Designing an antibody against a DUF2190 family protein

The target, a DUF2190 family protein: MAKGIFVQEGKALDYYNDGGAAIAYGDVVLMGALLGVAECDIPVGGLGAVSISGVYEMPADTGTAYAQGDALYWDASNKRVTKTSDSNTACGHAAAAKTSSAARALVRIG

The starting antibody Fv, numbered sequentially along each chain: VH: QVQLLQGGAGLLKPSETLSLTCAVYGGSVSGYDWSWIRQPPGKGLEWIGEISPVLMADYNPSLESRISISVDTSKNQVFLRVRFVTAADTAVYFCSGLREEPDIKTMTEIWGQGTMVTVSS VL: DIVMTQSPLSLPVTPGEPASISCRSSQSLLNSKGDNQLVWYLQKPGQAPHLLIYLASRRDSGVPGRFSGSGSGTDFTLKISRVEVEDVGVYYCMQHFALPLTFGQGTKLEIK

Structure prediction before any mutation:
């Protein structure tokens, strides 16, 4: 069967936390190549919703300006958004411009 | 040539709210990253916080619960409020603006002259 | 928070002699684009700070050529090749790599 059948809008996914630490509301969650934001606290061994769409205020690297629509990536080492793709998970796109000096950006994930 | 003129009350009692202004002349308040920095007498500099051109504010975690920074484009001004002041908030307060120049990858950085704020003990 | 440590804290100099100020950060200031997010300021007596050097080594417009910045990662140096009397004041390094922005303690440059 080579057809896509609509199930739901897919703005959030259920995520089982099999990691070593609790996930807090608003934390970035990496699900393979997919990035989401926790919609609730998710204890170890718990199930919780992770948003995979929407516009978020995200920590962002300093020293790099963004234009609206720029492709963005998640720097897991520094826990912030960057324009550098190397070994970083795709995060979405800049929802608005960011000056070089600013440390936060508006990001459309998805 | 953009210039900053600082204003606001300089003498406060403990628990009052500090309110400072930074008026922008010779240019627009829009398009700058605005910062507030303070310097206790005889001491070094401490970053208080900043507000971006898209009006996202970030604050020093040590002060975050008591601070607000805002921009009023109609008055061409930047504001700082610090709630519940104590003697530890006695300092000279500076506003600073930073603008990236798009054509040559340079930055313009401007500073106000500072406002001395004293909180009585 | 990134701790910025300056040395010396007091720097008496004779006019015409060189001066050197060290700044060390508790972690690397090199961003993913390869730029060092380190700034040098001078605060002359009774004035607000003003920018001297950004990105560790780039002079701001109008800053005399006797000022130079160098270093990368965690170790940075500001040099004045020939100190002049108008160079008196307190020099601060500041990191712009991560919030909160943090300053060194300051180095007071004085004429002997």
């Amino acid at each position: 069967m080579a057809k896509g059948i609509f199930v739901q809008e897919g703005k959030a996914l259920d995520y089982y936390n099999d990691g070593g630490a609790a996930i807090a509301y608003g934390d970035v969650v990496l699900m393979g190549a997919l990035l989401g934001v926790a919609e609730c606290d998710i204890p170890v061994g718990g199930l919780g919703a992770v948003s995979i769409s929407g516009v978020y205020e995200m920590p962002a690297d300093t020293g790099t300006a963004y234009a609206q629509g720029d492709a963005l990536y998640w720097d897991a080492s520094n826990k912030r958004v960057t324009k550098t793709s190397d070994s970083n998970t795709a995060c979405g796109h800049a929802a608005a411009a960011k000056t070089s000096s600013a440390a936060r950006a508006l990001v459309r994930i998805g | 040539q953009v210039q900053l003129l600082q204003g606001g009350a300089g003498l406060l009692k403990p628990s009052e709210t500090l309110s400072l202004t930074c008026a922008v002349y010779g240019g627009s308040v829009s398009g700058y990253d605005w910062s507030w920095i303070r310097q206790p007498p005889g001491k070094g500099l401490e970053w208080i916080g900043e507000i971006s051109p898209v009006l996202m504010a970030d604050y020093n975690p040590s002060l975050e619960s008591r601070i607000s920074i805002s921009v009023d484009t109609s008055k061409n001004q930047v504001f700082l409020r610090v709630r519940f002041v104590t003697a530890a908030d006695t300092a000279v307060y500076f506003c600073s603006g930073l603008r990236e120049e798009p054509d040559i990858k340079t930055m313009t950085e401007i500073w106000g002259q500072g406002t001395m704020v004293t909180v009585s003990s | 928070d990134i701790v910025m440590t300056q040395s010396p804290l007091s720097l008496p100099v004779t006019p015409g002699e060189p001066a050197s100020i060290s700044c060390r950060s508790s972690q690397s200031l090199l961003n993913s684009k390869g730029d060092n997010q380190l700034v040098w300021y001078l605060q002359k007596p009774g004035q607000a700070p003003h920018l001297l050097i950004y990105l560790a080594s780039r002079r701001d417009s109008g800053v005399p050529g006797r000022f130079s910045g160098s270093g990368s990662g965690t170790d940075f140096t500001l040099k004045i090749s020939r100190v002049e009397v108008e160079d008196v004041g307190v020099y601060y390094c500041m990191q712009h790599f991560a919030l909160p922005l943090t300053f060194g303690q300051g180095t007071k440059l004085e004429i002997k």

All structures and binding outcomes here are computed predictions, not measurements.

What do heavy-chain L55G and A57T do alongside light-chain S32D? The design underperforms the start in silico. Neither heavy-chain position has a steady contact beforehand, while light-chain S32 hydrogen-bonds to target T82 and T84. The new complex cannot be modelled reliably, so the cause stays open.

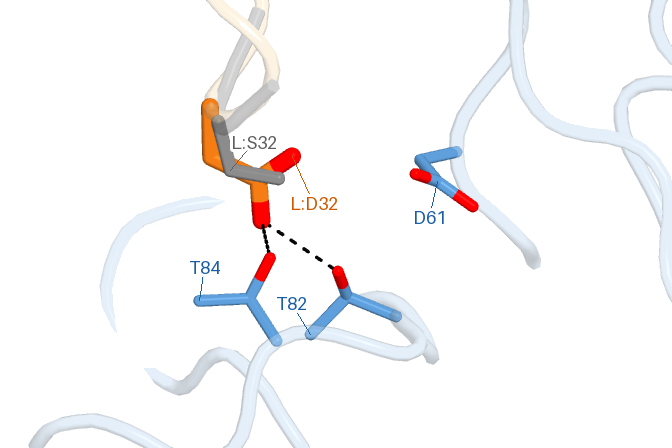
Light-chain S32D, with the old side chain gray, the new one orange, and target D61, T82 and T84 blue. The close-ups each come from a single predicted structure, whose polar contacts are dashed; a bond that most other predictions lack is treated as absent in the text.

How does heavy-chain D33N fare with light-chain K33D? The pair is predicted to diminish binding sharply. In the start, heavy-chain D33 hydrogen-bonds to target T99 and S101, and light-chain K33 to the backbone of target G63. An amide may suit those hydroxyls less well than a carboxylate, but the new pose is uncertain.

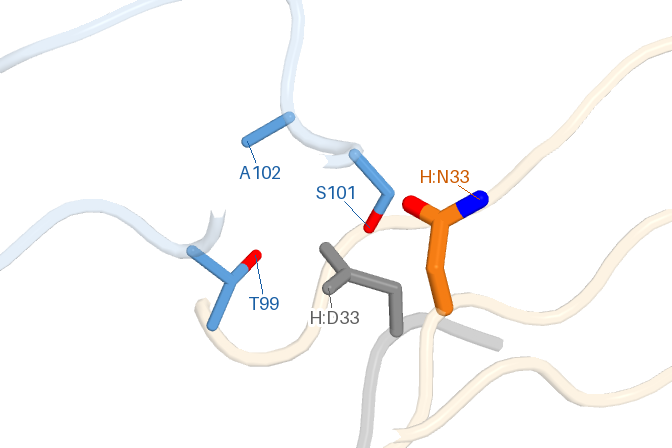
Heavy-chain D33N beside target T99, S101 and A102.

What about heavy-chain M56Y with light-chain S32H and K33N? This design falls far below the start in silico and has no dependable pose. The flexible heavy-chain M56 lies against target E57, R104, A105 and L106, where a rigid ring may fit poorly. The light-chain substitutions also put existing hydrogen bonds at risk.

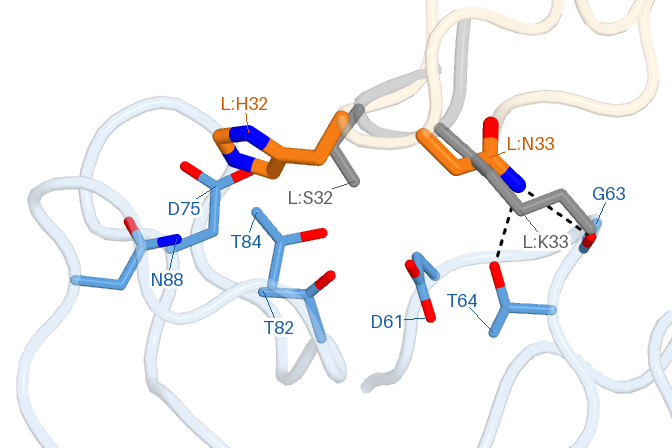
Light-chain S32H and K33N near target G63, T82 and T84.

What follows from heavy-chain L98E and E100P? Predicted binding drops steeply. Heavy-chain L98 only grazes target S101, but heavy-chain E100 rests against target S100 and hydrogen-bonds to its backbone. Proline has no polar side chain to do that, a plausible cost, though the new contacts are unresolved.

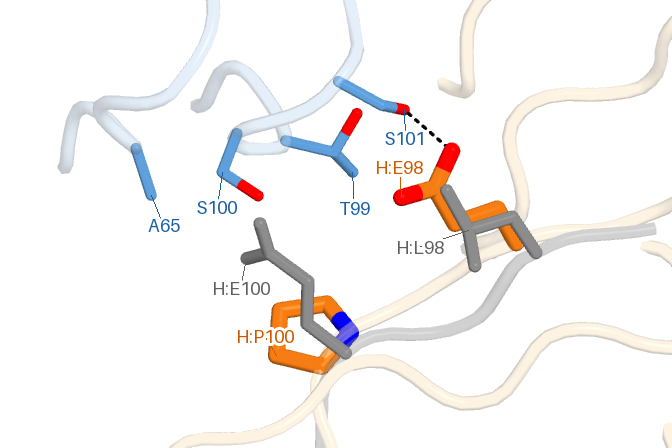
Heavy-chain E100P and L98E with target A65, T99, S100 and S101.

How do heavy-chain D33Y and light-chain L99S compare with the start? They underperform it badly in silico, with no clear placement on the target. Tyrosine may crowd target T99 and S101, the aspartate's partners, while serine offers little of the nonpolar surface that leucine sets against target A103.

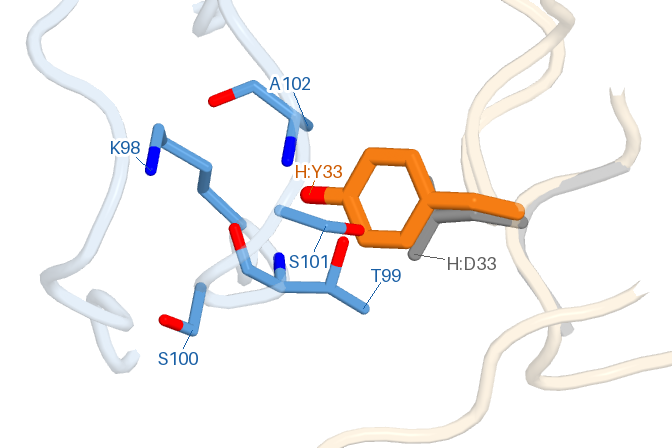
Heavy-chain D33Y, overlaid on the starting pose, near target T99, S100 and S101.

What happens with heavy-chain D58F plus light-chain S32R and F97Y? Binding is predicted to be much weaker, so the start remains the running best. Phenylalanine cannot keep the salt bridge from heavy-chain D58 to target R104. Light-chain S32 and F97 also make contacts, the latter with target T62 and R80, and without a trustworthy pose the effects cannot be traced.

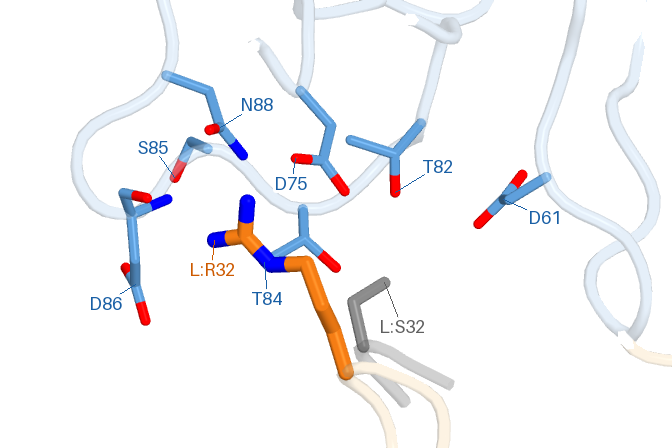
Light-chain S32R, overlaid on the starting pose, near target D61, T82 and T84.

What comes of heavy-chain A57T and T106I with light-chain K33E? The design greatly outperforms the start in silico and becomes the running best, carrying all three forward. Light-chain E33 trades lysine's hydrogen bond to target G63 for contact with target T64 and a salt bridge to target K83, suggesting that an acid suits this spot. The backbone of heavy-chain T57 now hydrogen-bonds to target R104, while heavy-chain position 106 still has no steady contact.

The pose also shifts. Heavy-chain V54 settles against target A96 and L106, heavy-chain D33 loses its hydrogen bonds, and heavy-chain P53 leaves target T99. No single substitution can take the credit.

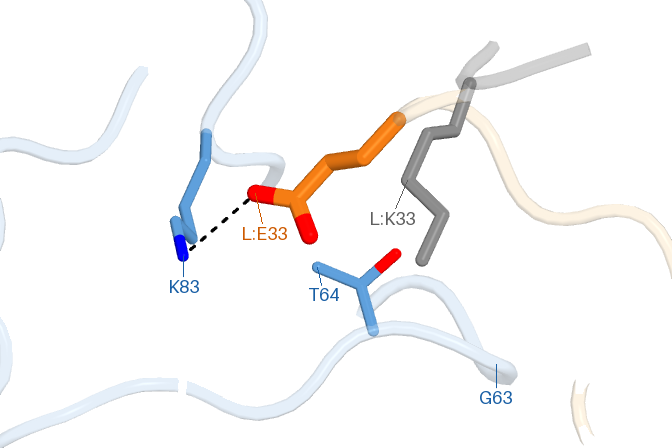
Light-chain K33E with target G63, T64 and K83.

Where do heavy-chain E100D and light-chain S32Y and F97L lead? They strongly diminish predicted binding, and the pose becomes uncertain. In the running best, heavy-chain E100 hydrogen-bonds to the side chain and backbone of target S100, which the shorter aspartate may struggle to reach. Light-chain contacts with target T62, G63 and T64 may suffer too.

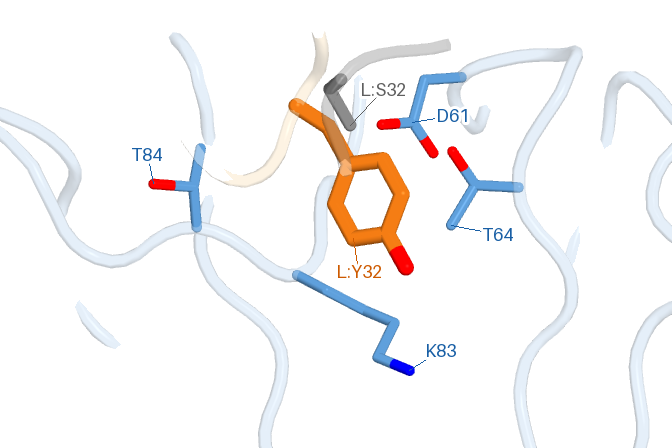
Light-chain S32Y among target D61, T64, K83 and T84.

What if light-chain F97L is paired with light-chain L99P? The design underperforms the running best by a wide margin in silico. Light-chain L97 keeps a backbone hydrogen bond to target G63 but loses the ring's packing against target T62 and G63. Proline only brushes target S101, where leucine sits snugly. Backbone bonds alone appear insufficient here.

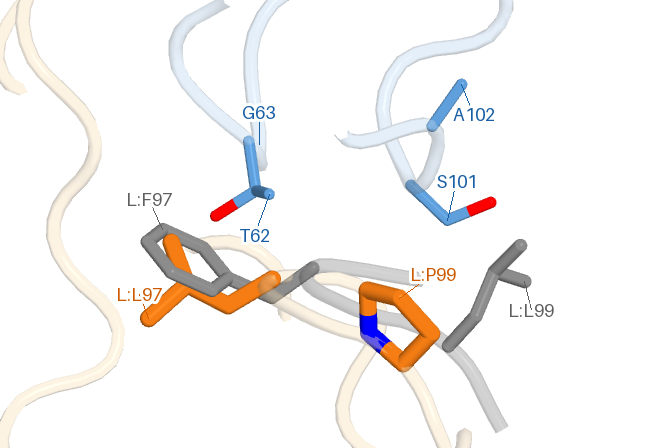
Light-chain F97L and L99P with target T62, G63, S101 and A102.

How do heavy-chain E100R and light-chain L99K perform? Predicted binding is far poorer. Arginine gives up glutamate's hydrogen bonds to target S100 and scarcely meets target A65. Lysine still lies against target S101 and adds target A102, so the lost heavy-chain contacts are the more visible explanation.

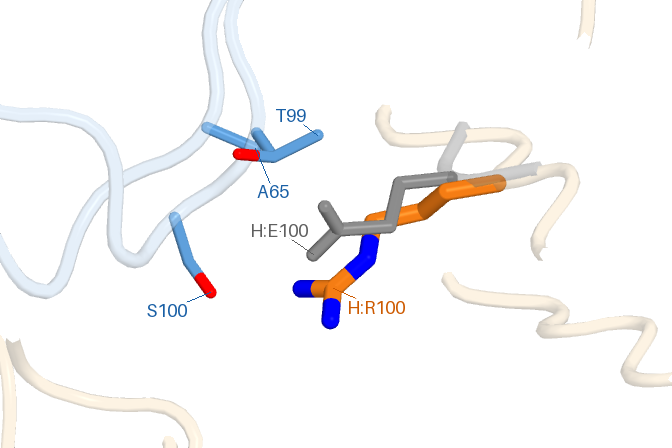
Heavy-chain E100R beside target A65, T99 and S100.

What is the effect of heavy-chain E100H with light-chain S32K and Q37T? The design ranks far below the running best in silico, without a reliable pose. Light-chain Q37 normally hydrogen-bonds to target S100 and the backbone of target G63. Replacing it along with heavy-chain E100 probably disturbs both chains' hold on target S100.

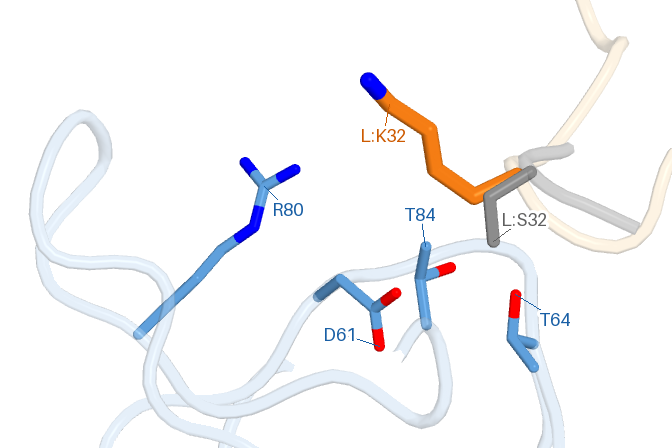
Light-chain S32K, overlaid on the earlier pose, near target D61, T64, R80 and T84.

And light-chain Q37S with light-chain L101Y? These are predicted to diminish binding greatly. Serine retains the bond to target G63 but no longer reaches target S100, suggesting that glutamine's length matters. Tyrosine turns a glancing contact with target S101 into packing and a hydrogen bond, which does not rescue the design.

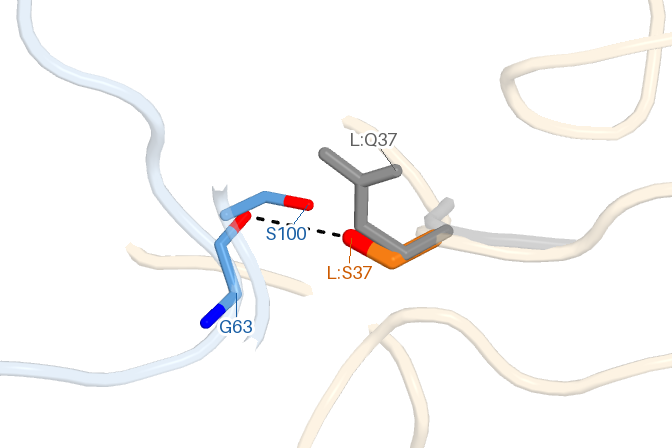
Light-chain Q37S with target G63 and S100.

What do heavy-chain D58Y and L98Y bring with light-chain Q37N? The combination underperforms in silico. Heavy-chain Y98 gains a hydrogen bond to target T99, but heavy-chain Y58 forfeits the salt bridge to target R104, and the shorter light-chain N37 loses target S100. The losses seem to outweigh the gain.

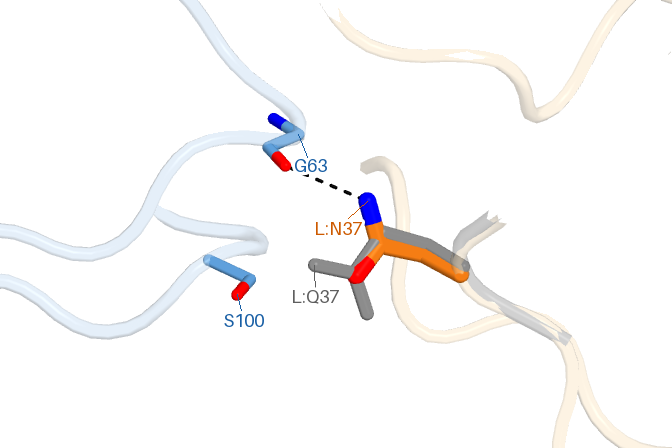
Light-chain Q37N with target G63 and S100.

How does a design with heavy-chain D33E and D58P and light-chain L99F do? Its predicted binding is much reduced. Heavy-chain E33 keeps the contact with target T99, and phenylalanine spreads over target T99, S101 and A102. However, heavy-chain positions 56, 57 and 58 all let go of target R104, perhaps because proline both removes the charge and constrains the backbone.

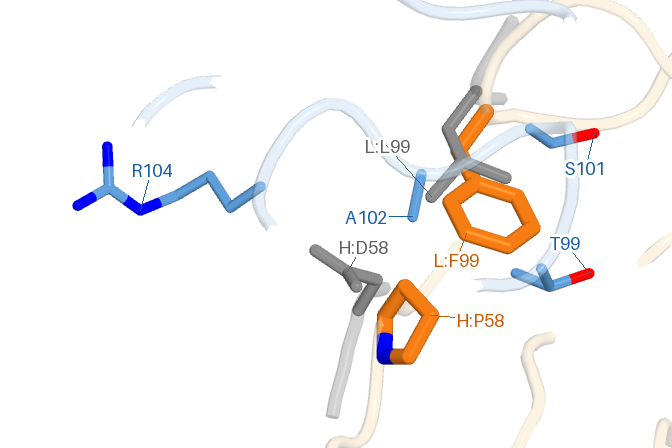
Light-chain L99F and heavy-chain D58P with target T99, S101, A102 and R104.

What results from heavy-chain D103K with light-chain S32D? The pair is predicted to boost binding, and both join the running best. Heavy-chain D103 sits near target D70, acid beside acid, and lysine turns that likely repulsion into a salt bridge. Light-chain D32 swaps a hydrogen bond to target T64 for one to target T84, but approaches the like charge of target D61. The salt bridge is the likelier benefit, though neither substitution is tested alone.

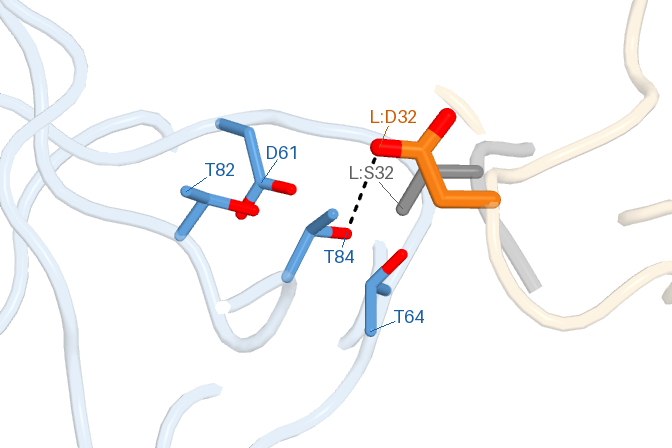
Light-chain S32D among target D61, T64, T82 and T84.

What changes with heavy-chain M56Y, T57Y and P102S? The design underperforms the new running best in silico. Heavy-chain Y56 touches target A102 in place of methionine's partners, target E57, R104 and L106, which may be the main cost. Heavy-chain Y57 preserves the backbone bond to target R104. Serine stays against target A65 and exchanges proline's packing on target A67 for a hydrogen bond to its backbone.

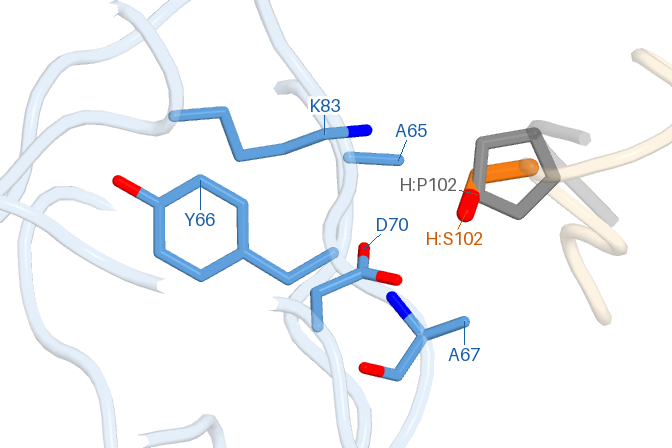
Heavy-chain P102S near target A65, Y66 and A67.

How do heavy-chain T57E, L98Y and E100K turn out? They diminish predicted binding severely and are not kept. Heavy-chain E57 retains the backbone bond to target R104, and tyrosine lies more fully against target T99. Lysine still hydrogen-bonds to target S100 but loses the bond to its backbone and the contact with target A65, so it seems only a partial stand-in for glutamate.

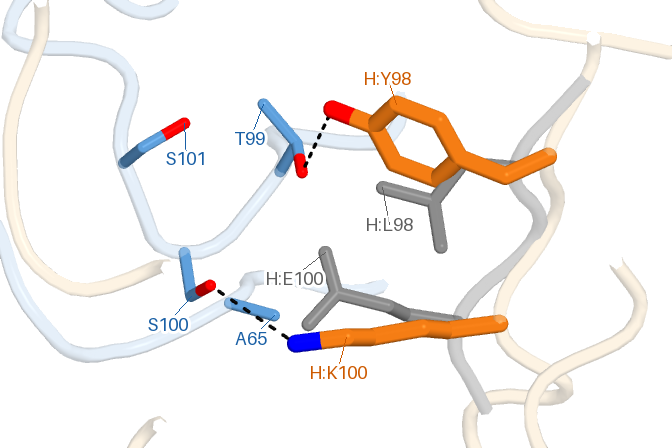
Heavy-chain E100K and L98Y with target A65, T99, S100 and S101.

The best design overall carries heavy-chain A57T, D103K and T106I with light-chain S32D and K33E. It far outperforms the start in silico, and its interface is modelled with confidence.

Its sequence: VH: QVQLLQGGAGLLKPSETLSLTCAVYGGSVSGYDWSWIRQPPGKGLEWIGEISPVLMTDYNPSLESRISISVDTSKNQVFLRVRFVTAADTAVYFCSGLREEPKIKIMTEIWGQGTMVTVSS VL: DIVMTQSPLSLPVTPGEPASISCRSSQSLLNDEGDNQLVWYLQKPGQAPHLLIYLASRRDSGVPGRFSGSGSGTDFTLKISRVEVEDVGVYYCMQHFALPLTFGQGTKLEIK

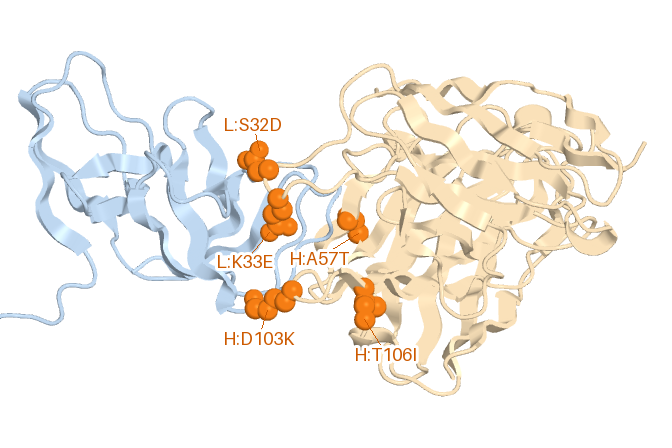
The final complex, with the target pale blue, the binder pale orange, and side chains that differ from the start as orange spheres.

The predictions favor complementary charges: an acid at heavy-chain 58 for target R104, glutamate at light-chain 33 for target K83, and lysine at heavy-chain 103 for target D70. They also favor polar side chains with enough reach for target S100, namely heavy-chain E100 and light-chain Q37. Nonpolar packing comes from heavy-chain V54 and M56 around target L106, heavy-chain P102 on target A65 and A67, light-chain F97 on target T62 and G63, and light-chain L99 on target S101.

Because the substitutions come in groups, advice on any one position is an inference. With that caution, the predictions argue against replacing heavy-chain D33, D58 or E100, shortening light-chain Q37, altering light-chain F97 or L99, or putting tyrosine at heavy-chain 56 or a large residue at light-chain 32. In these designs, extra contact from a new aromatic ring does not make up for lost bonds to target R104 or S100.